Swapping residues in a nanobody against a Vibrio GreA/GreB domain protein

The starting design is a 123-residue nanobody that sits against loops and strands of its target, a Vibrio protein containing a transcription elongation factor GreA/GreB C-terminal domain. Every structure and outcome here is predicted, and none comes from a binding measurement.

Target sequence: MIVDMNKSQLKEEIVSMLQQQHNITLDAVNQAVASATDKETIPEHKYDTLALEAAYLAHGQAMRVTESEERIRQFLALDLPQNPDQVTLGCLVALRDENASLHWFFVSPVSGGLKVNWQGLSIILVTFQSPLGKALRGKELGDDVEYLVGNETKYYQVETIF

Starting nanobody: QVKLEESGGGSVQAGGSLRLSCAASGHISSIKSAGWFRQVPGKEREGVARILIYDGRTWYADSVRDRFTISQDNAKNTVYLQMNSLKLEDTAIYYCTLRLRTPNPSEPGDRVWGQGTQVTVSS

A model of the two together, with the target as the first chain:
């Protein structure tokens, strides 16, 4: 078996990545707020326009902070199945494509598309709301997985479920 | 249609062994995988063991790992579950199940179930 899995370590790694993204978003909010309130660097005539634009940007960034916090909370609440027999939330899944290459996905309630490098594996988070996630839901070892990306049909077979 | 014939259930004392058999008949060239589930009355059905017919890969529930062995005899289209070191908590109705290979893998209902066989483990 290629991976001697401690999924708790993988979960901790993903949480760390989500926290880093959150901190970047939070820093952007703090800078936008500082710009909206800094009267010393803006000519008086332009204060209303520039400050209002900065306030709109700060509001948008603050909404992103709230969304980021919610994603982290949902991910932390995720229970990890220990020995799953089908693809459910919290599974780490290896899919084999038509060229016999393996692709690794972690089934997450949030943050679909996030890429994580862990123990030499490139892992992509997938949600059940995505085309791939819908095709993976409930699949068992050896099952075929088929879904559309644009006009192209992708085909995999479930190689391993952790 | 594919039909399943289960055998090998019964009563045994704790620490004993039983071997369950599941023979498939009918249009059997379409079988992708086989397995066993079990159900204790009042609880949900749980997976016990599974085998991919094509390459022989297996899966086992943690509660039976190292005690149960699933195997196949492709010449007889039969799958076996060898149950060793049986415990009181292994008492259940055991169901053989098959997953069928379909031309359209997204179609539902590709699983066939046996009628179930009682396994009773006593002290």
């Amino acid at each position: 078996m290629i991976v001697d899995m401690n999924k708790s370590q993988l979960k901790e790694e993903i949480v760390s990545m989500l926290q880093q993204q959150h901190n970047i978003t939070l820093d952007a909010v703090n800078q936008a707020v500082a710009s909206a309130t800094d009267k010393e660097t803006i000519p008086e005539h332009k204060y209303d326009t520039l400050a209002l634009e900065a306030a709109y940007l700060a509001h948008g960034q603050a909404m992103r902070v709230t969304e980021s916090e919610e994603r982290i909370r949902q991910f932390l609440a995720l229970d990890l199945p220990q020995n799953p027999d089908q693809v459910t939330l919290g599974c780490l899944v290896a899919l084999r494509d038509e060229n016999a290459s393996l692709h690794w996905f972690f089934v997450s309630p949030v943050s679909g598309g996030l890429k994580v490098n862990w123990q030499g594996l490139s892992i992509i988070l997938v949600t059940f709301q995505s085309p791939l996630g819908k095709a993976l839901r409930g699949k068992e070892l050896g099952d075929d997985v088929e879904y559309l990306v644009g006009n192209e049909t992708k085909y995999y077979q479930v190689e391993t479920i952790f | 249609q594919v039909k399943l014939e289960e055998s090998g259930g019964g009563s045994v004392q704790a620490g004993g062994s039983l071997r369950l058999s599941c023979a498939a008949s009918g249009h059997i060239s379409s079988i992708k995988s086989a397995g066993w589930f079990r159900q204790v009355p009042g609880k949900e059905r749980e997976g016990v063991a599974r085998i991919l017919i094509y390459d022989g890969r297996t899966w086992y529930a943690d509660s039976v790992r190292d005690r149960f062995t699933i195997s196949q005899d492709n010449a007889k289209n039969t799958v076996y579950l060898q149950m060793n070191s049986l415990k009181l908590e292994d008492t259940a109705i055991y169901y053989c199940t098959l997953r069928l290979r379909t031309p359209n893998p997204s179609e539902p209902g590709d699983r066939v179930w046996g009628q179930g066989t009682q396994v009773t483990v006593s002290s």

Residues are numbered sequentially along each chain, not by an antibody scheme. All three of the nanobody's binding loops, the CDRs, reach the target. In CDR1, K32 forms a salt bridge, a pairing of opposite charges, with target D143. In CDR2, R50 pairs with target E140 and R57 with target E159, while L52 rests against target L141 and G142, and W59 against target N83 and D85. Framework residues Y60 and D62 hydrogen-bond to target N83. In CDR3, R99 bridges target E140 and D143, R111 also pairs with that E140, and P105 meets target K139 and D144.

The first candidate combines R50->K in CDR2 with P105->G and R111->Y in CDR3, and it comes out ahead of the start in the prediction. K50 keeps the salt bridge to target E140 and adds one to target D85. G105 largely gives up the proline's contact with target D144, Y111 hydrogen-bonds to target E140 in place of a salt bridge, and binder W59 gains a hydrogen bond to the backbone of target N83. Sharing the lysine's charge between acids may help, but no swap can be credited separately. All three are carried forward.

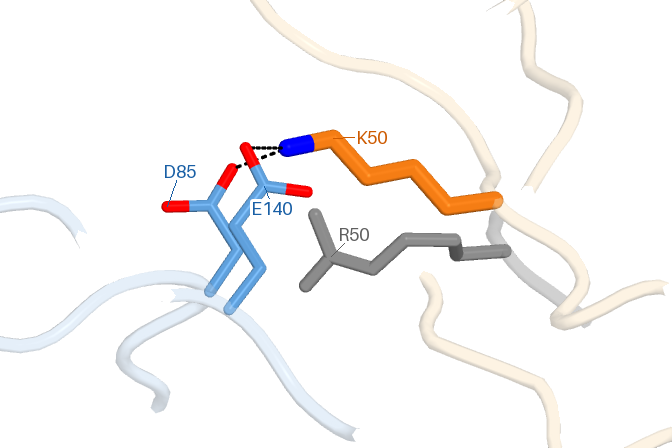
R50->K beside target D85 and E140, with the old side chain in gray, the new one in orange and target residues in blue. Each close-up shows one of several predicted models, with close polar atoms joined by dashes; the text counts only contacts that most of the models share.

The next candidate makes the CDR1 swap K32->R and is more likely to bind, by the model. In the best design so far, the lysine pairs with target D143 and hydrogen-bonds to the backbone of target G142. Arginine does both, and its broader charged group also reaches target D144. Elsewhere, binder R99 gains a hydrogen bond to the backbone of target G138, and the backbone of binder G105 bonds to target E146. The gain may therefore come partly from a better seated CDR3. R32 is kept.

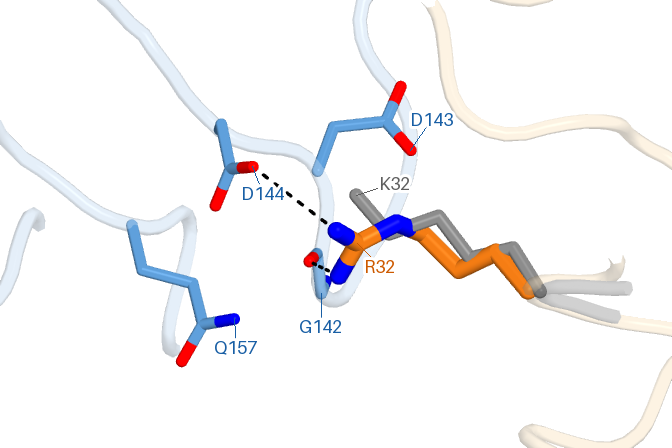
K32->R with target G142, D143 and D144.

Combining R32->Q, W59->N and the CDR3 swap R101->I is predicted to be severely damaging. The swaps remove charges facing target D143 and D144, the latter now also paired with binder R101, along with the large ring lying on target N83 and D85. The model cannot place this candidate reliably, so its new contacts are unknown, and any of these losses could be responsible. It is set aside.

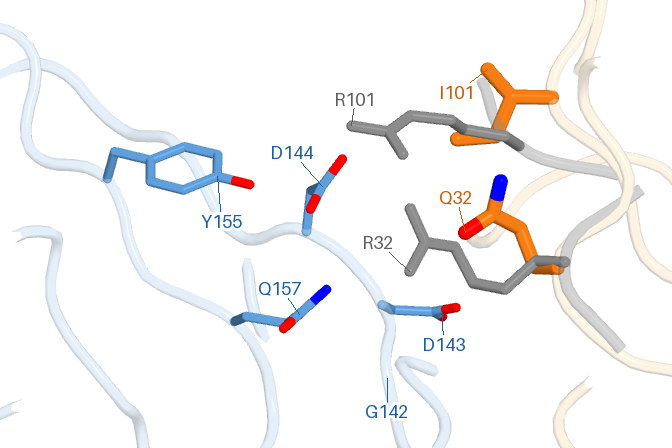
R32->Q and R101->I, laid onto the earlier pose near target G142, D143 and D144.

With R32->V alone, the candidate comes out ahead in the prediction and becomes the best design so far. Valine gives up the salt bridges to target D143 and D144 and simply rests against target G142. The hydrogen bond to that glycine's backbone passes to binder R101, while binder L52 loses its contact with the glycine. One reading is that a small nonpolar side chain leaves R101 room to settle. A salt bridge, even on an acidic surface, can be dispensable.

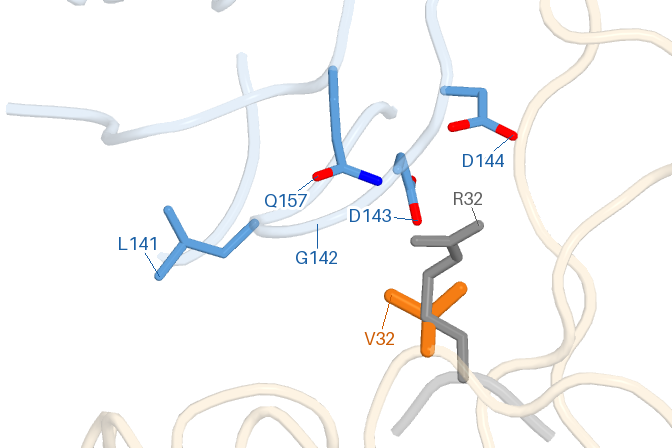
R32->V with target L141, G142, D143 and D144.

A candidate carrying R57->S in CDR2 with G105->N and S106->M in CDR3 is far less likely to bind, by the model, and is dropped. Beforehand, R57 hydrogen-bonds to the backbone of target E159, the G105 backbone bonds to target K139 and E146, and S106 only grazes the surface. No dependable complex emerges afterward. Serine may be too short, or the larger CDR3 side chains may crowd the loop.

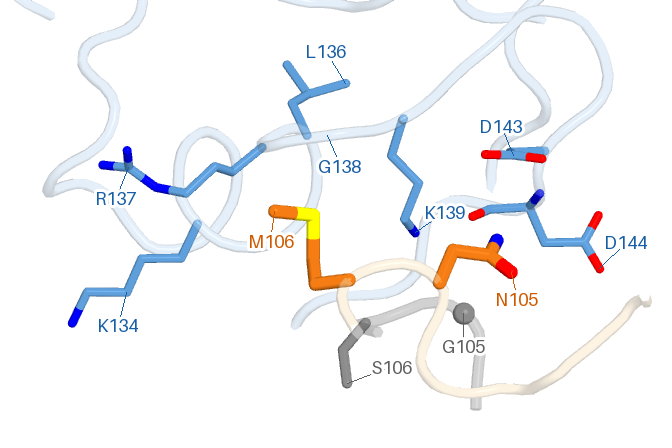
G105->N and S106->M, overlaid on the earlier pose near target K134, G138, K139 and D144.

The single swap R57->M comes out far behind in the prediction, so arginine stays. Methionine is also long and flexible, but its side chain cannot donate a hydrogen bond to the backbone of target E159, and the nanobody's placement becomes uncertain. Length alone seems insufficient here without arginine's charged, hydrogen-bonding tip.

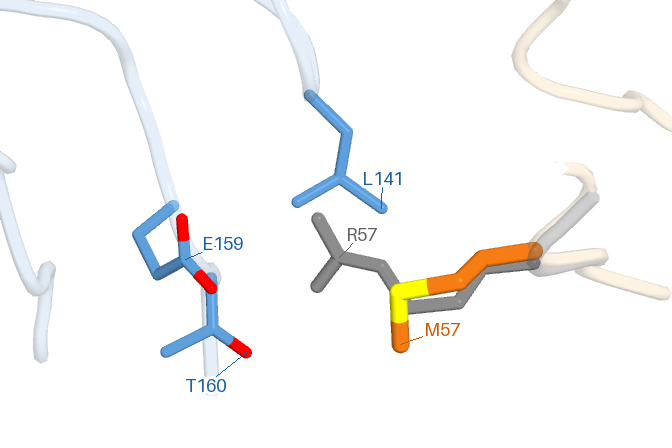
R57->M on the earlier pose, beside target L141, E159 and T160.

Also in CDR2, L52->N is predicted to be strongly damaging and is not kept. Binder L52 lies against target L141, a hydrophobic contact in a mostly polar interface. Asparagine is similar in size but polar, and with it the model settles on no trustworthy arrangement. A plausible reason is that an amide pays to leave water and gets no hydrogen bond back from a leucine side chain.

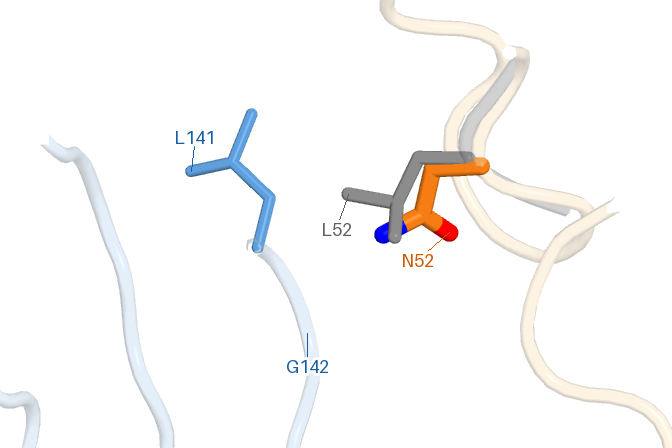
L52->N, laid onto the earlier pose next to target L141 and G142.

Together, V32->K, K50->R and L52->F make the nanobody much less likely to bind, by the model, and none is adopted. The outgoing residues contact target G142, the acids D85 and E140, and L141, respectively; their replacements cannot be located with confidence. K32 and R50 were both present at the start, which casts suspicion on the bulky, rigid phenylalanine, although this candidate does not isolate it.

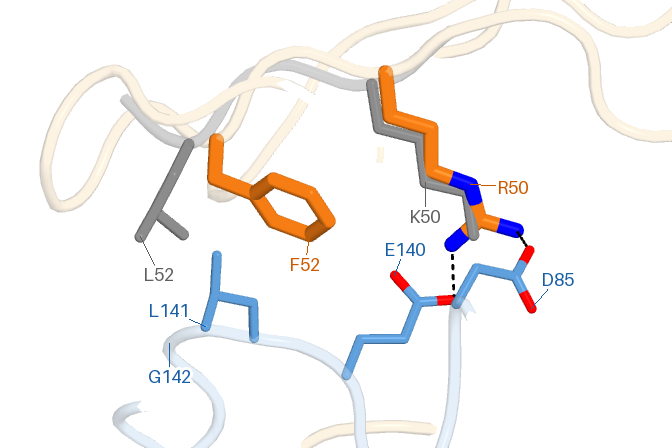
K50->R and L52->F with target D85, E140, L141 and G142.

The combination of L52->R, R101->V and S106->L falls far behind the best design so far in the prediction. It puts a charge where the binder met target L141, removes R101's bonds to target G142 and D144, and enlarges a serine that hardly reached the target. Without a reliable complex the causes cannot be separated, though the result fits a preference for leucine at binder position 52.

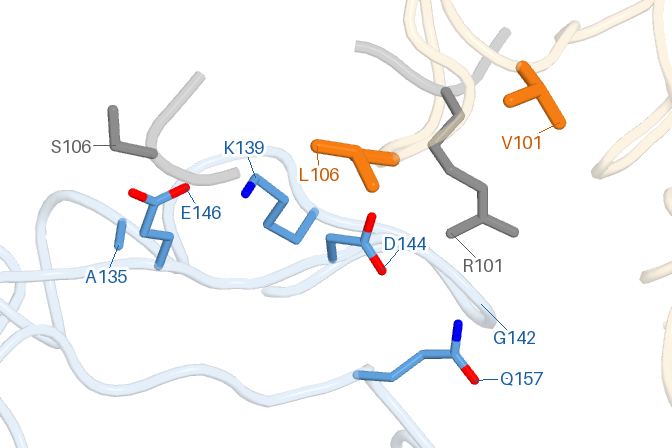
S106->L and R101->V on the earlier pose, near target A135, K139, G142 and D144.

In CDR3, R99->Y is predicted to be highly damaging. Binder R99 lies along target E140, forms salt bridges with it and target D143, and hydrogen-bonds to the backbone of target G138. Tyrosine offers bulk and a hydroxyl but no positive charge, which probably leaves those acids poorly matched. The model finds no convincing fit, and R99 remains.

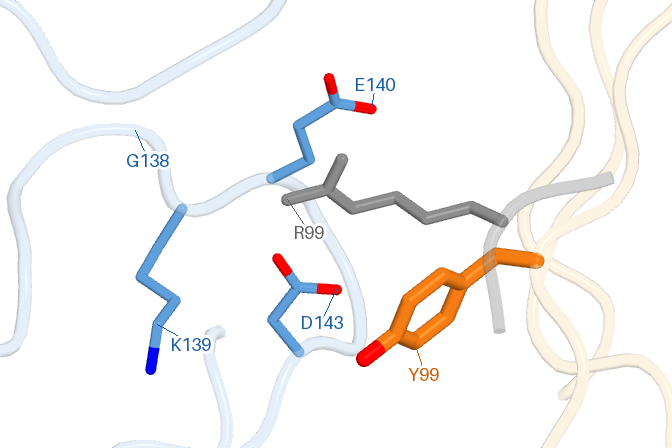
R99->Y, overlaid on the earlier pose with target G138, E140 and D143.

At the same position, R99->H comes out far behind in the prediction and is discarded. Again the complex is too uncertain to read. Histidine is shorter than arginine and mostly uncharged at neutral pH, so it is unlikely to span target E140 and D143. Taken with tyrosine, it suggests that hydrogen-bonding ability cannot stand in for arginine's charge and reach.

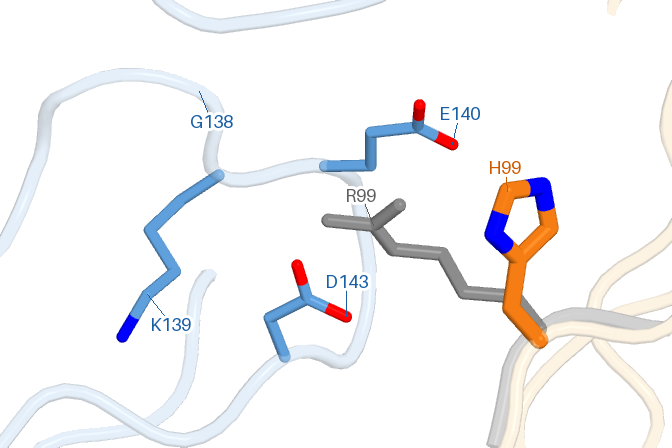
R99->H on the earlier pose, beside target G138, E140 and D143.

The CDR2 swap K50->Q leaves the candidate far less likely to bind, by the model. Binder K50 pairs with target D85 and E140, whereas glutamine is neutral and yields no dependable placement. A positive charge between these acids appears to matter, consistent with the starting design having arginine here. Lysine is retained.

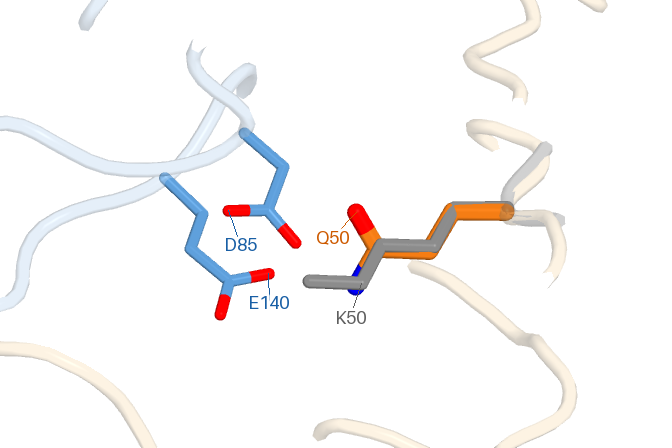
K50->Q, laid onto the earlier pose with target D85 and E140.

The swap G105->P restores the starting CDR3 residue and is predicted to be tolerated, with about the same standing as the best design so far. Proline keeps the backbone hydrogen bond to target K139. It has no backbone NH and loses the bonds to target E146, but its ring leans on that residue and target D144. Binder R101 also loses its bond to target G142. Added surface contact may offset the lost hydrogen bonds. With no clear gain, G105 stays.

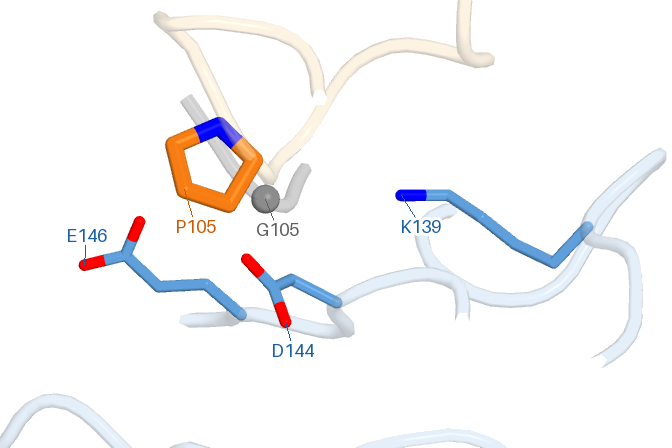
G105->P with target K139, D144 and E146.

A candidate with V32->I, R99->Y and Y111->H comes out a long way behind in the prediction and is set aside. The swaps enlarge the side chain against target G142, remove the charge between target E140 and D143, and replace a tyrosine bonded to that E140. No credible pose results. R99->Y was very damaging alone and could account for this, so little is learned about the other two.

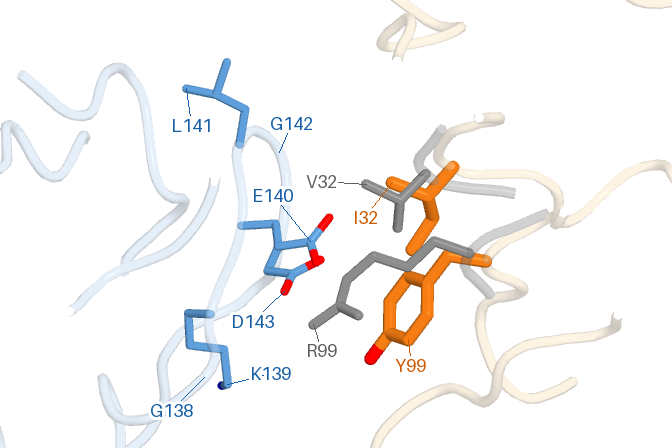
R99->Y and V32->I on the earlier pose, near target E140, G142 and D143.

Making W59->E, R99->V and the CDR3 swap G109->S together is predicted to be severely damaging, and the best design so far stands. Glutamate brings a negative charge to where the tryptophan met target N83 and D85, and valine cannot reproduce R99's salt bridges. Binder G109 only brushed target D143. Repulsion and lost charge pairing are reasonable guesses, but the model gives no firm structure to check them against.

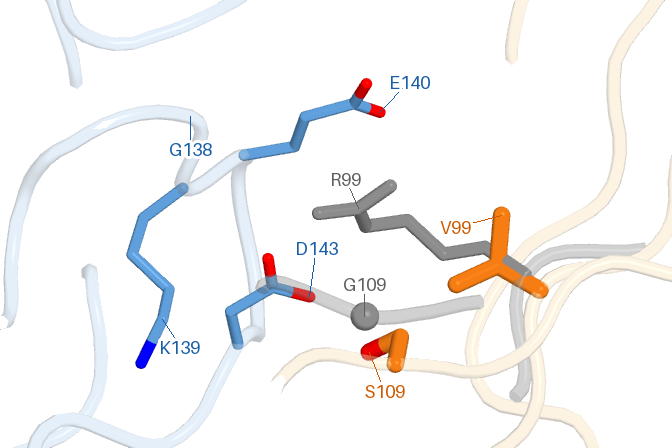
R99->V and G109->S, overlaid on the earlier pose with target G138, E140 and D143.

With V32->Q, W59->F and G105->D, the nanobody is much less likely to bind, by the model, and the swaps are dropped. Its position on the target is unresolved. Glutamine puts a polar group by target G142, phenylalanine lacks the ring NH with which tryptophan can bond to target N83, and aspartate adds an acid near target D144 and E146. Each could contribute.

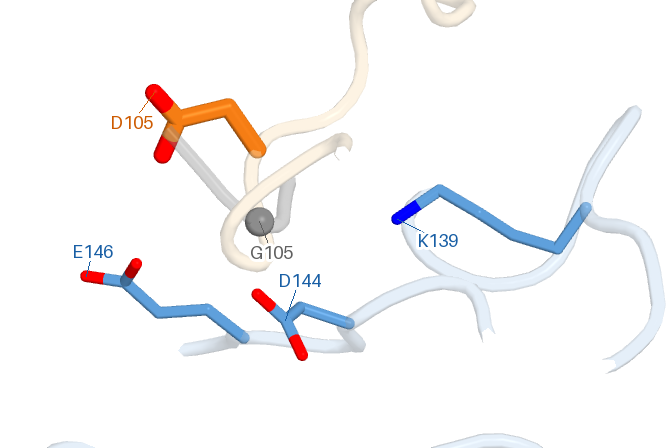
G105->D on the earlier pose, beside target K139, D144 and E146.

The candidate combining V32->P, G105->I and S106->Y comes out behind in the prediction and is not kept. P32 still touches target G142, I105 lies against target E146, Y106 reaches the target's helix at K134 and A135, and binder P108 gains contact with target G138. However, the backbone hydrogen bonds at binder position 105 disappear, as do those from binder R101 to target G142 and binder E107 to target K139. The extra contact apparently fails to repay these losses.

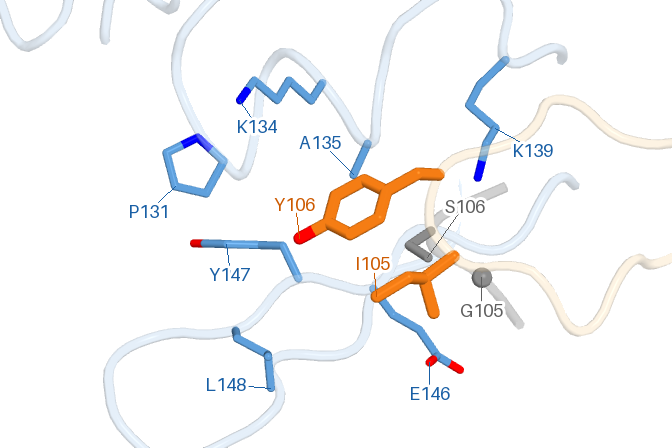
G105->I and S106->Y with target K134, A135, K139 and E146.

The best design overall is the one reached with R32->V, and by the model it is far more likely to bind than the start, with a confidently predicted interface. Its net swaps are K32->V, R50->K, P105->G and R111->Y.

Final nanobody: QVKLEESGGGSVQAGGSLRLSCAASGHISSIVSAGWFRQVPGKEREGVAKILIYDGRTWYADSVRDRFTISQDNAKNTVYLQMNSLKLEDTAIYYCTLRLRTPNGSEPGDYVWGQGTQVTVSS

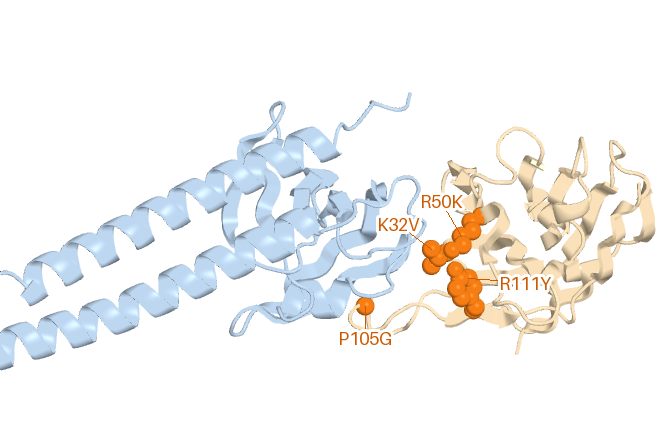
The whole final complex, with the target in pale blue, the binder in pale orange and side chains that differ from the start as orange spheres.

The predictions favor a binder that meets this acidic surface with well-placed positive side chains: lysine at 50 between target D85 and E140, arginine at 99 across target E140 and D143, and arginine at 57 reaching the backbone of target E159. They also favor leucine at 52 against target L141. Single swaps support each of these. At binder position 32, small nonpolar valine is preferred to arginine, with binder R101 serving target G142 and D144.

The modelled interface is completed by binder W59, Y60 and D62 around target N83, binder Y111 at target E140, and the CDR3 backbone along target K139 and E146, though the separate worth of these contacts is less certain. Glycine or proline suits binder position 105. The predictions argue against neutral replacements at binder positions 50, 57 and 99, a polar residue at 52 and, more tentatively, bulky side chains at 105 and 106 that add contact at the expense of the loop's hydrogen bonds.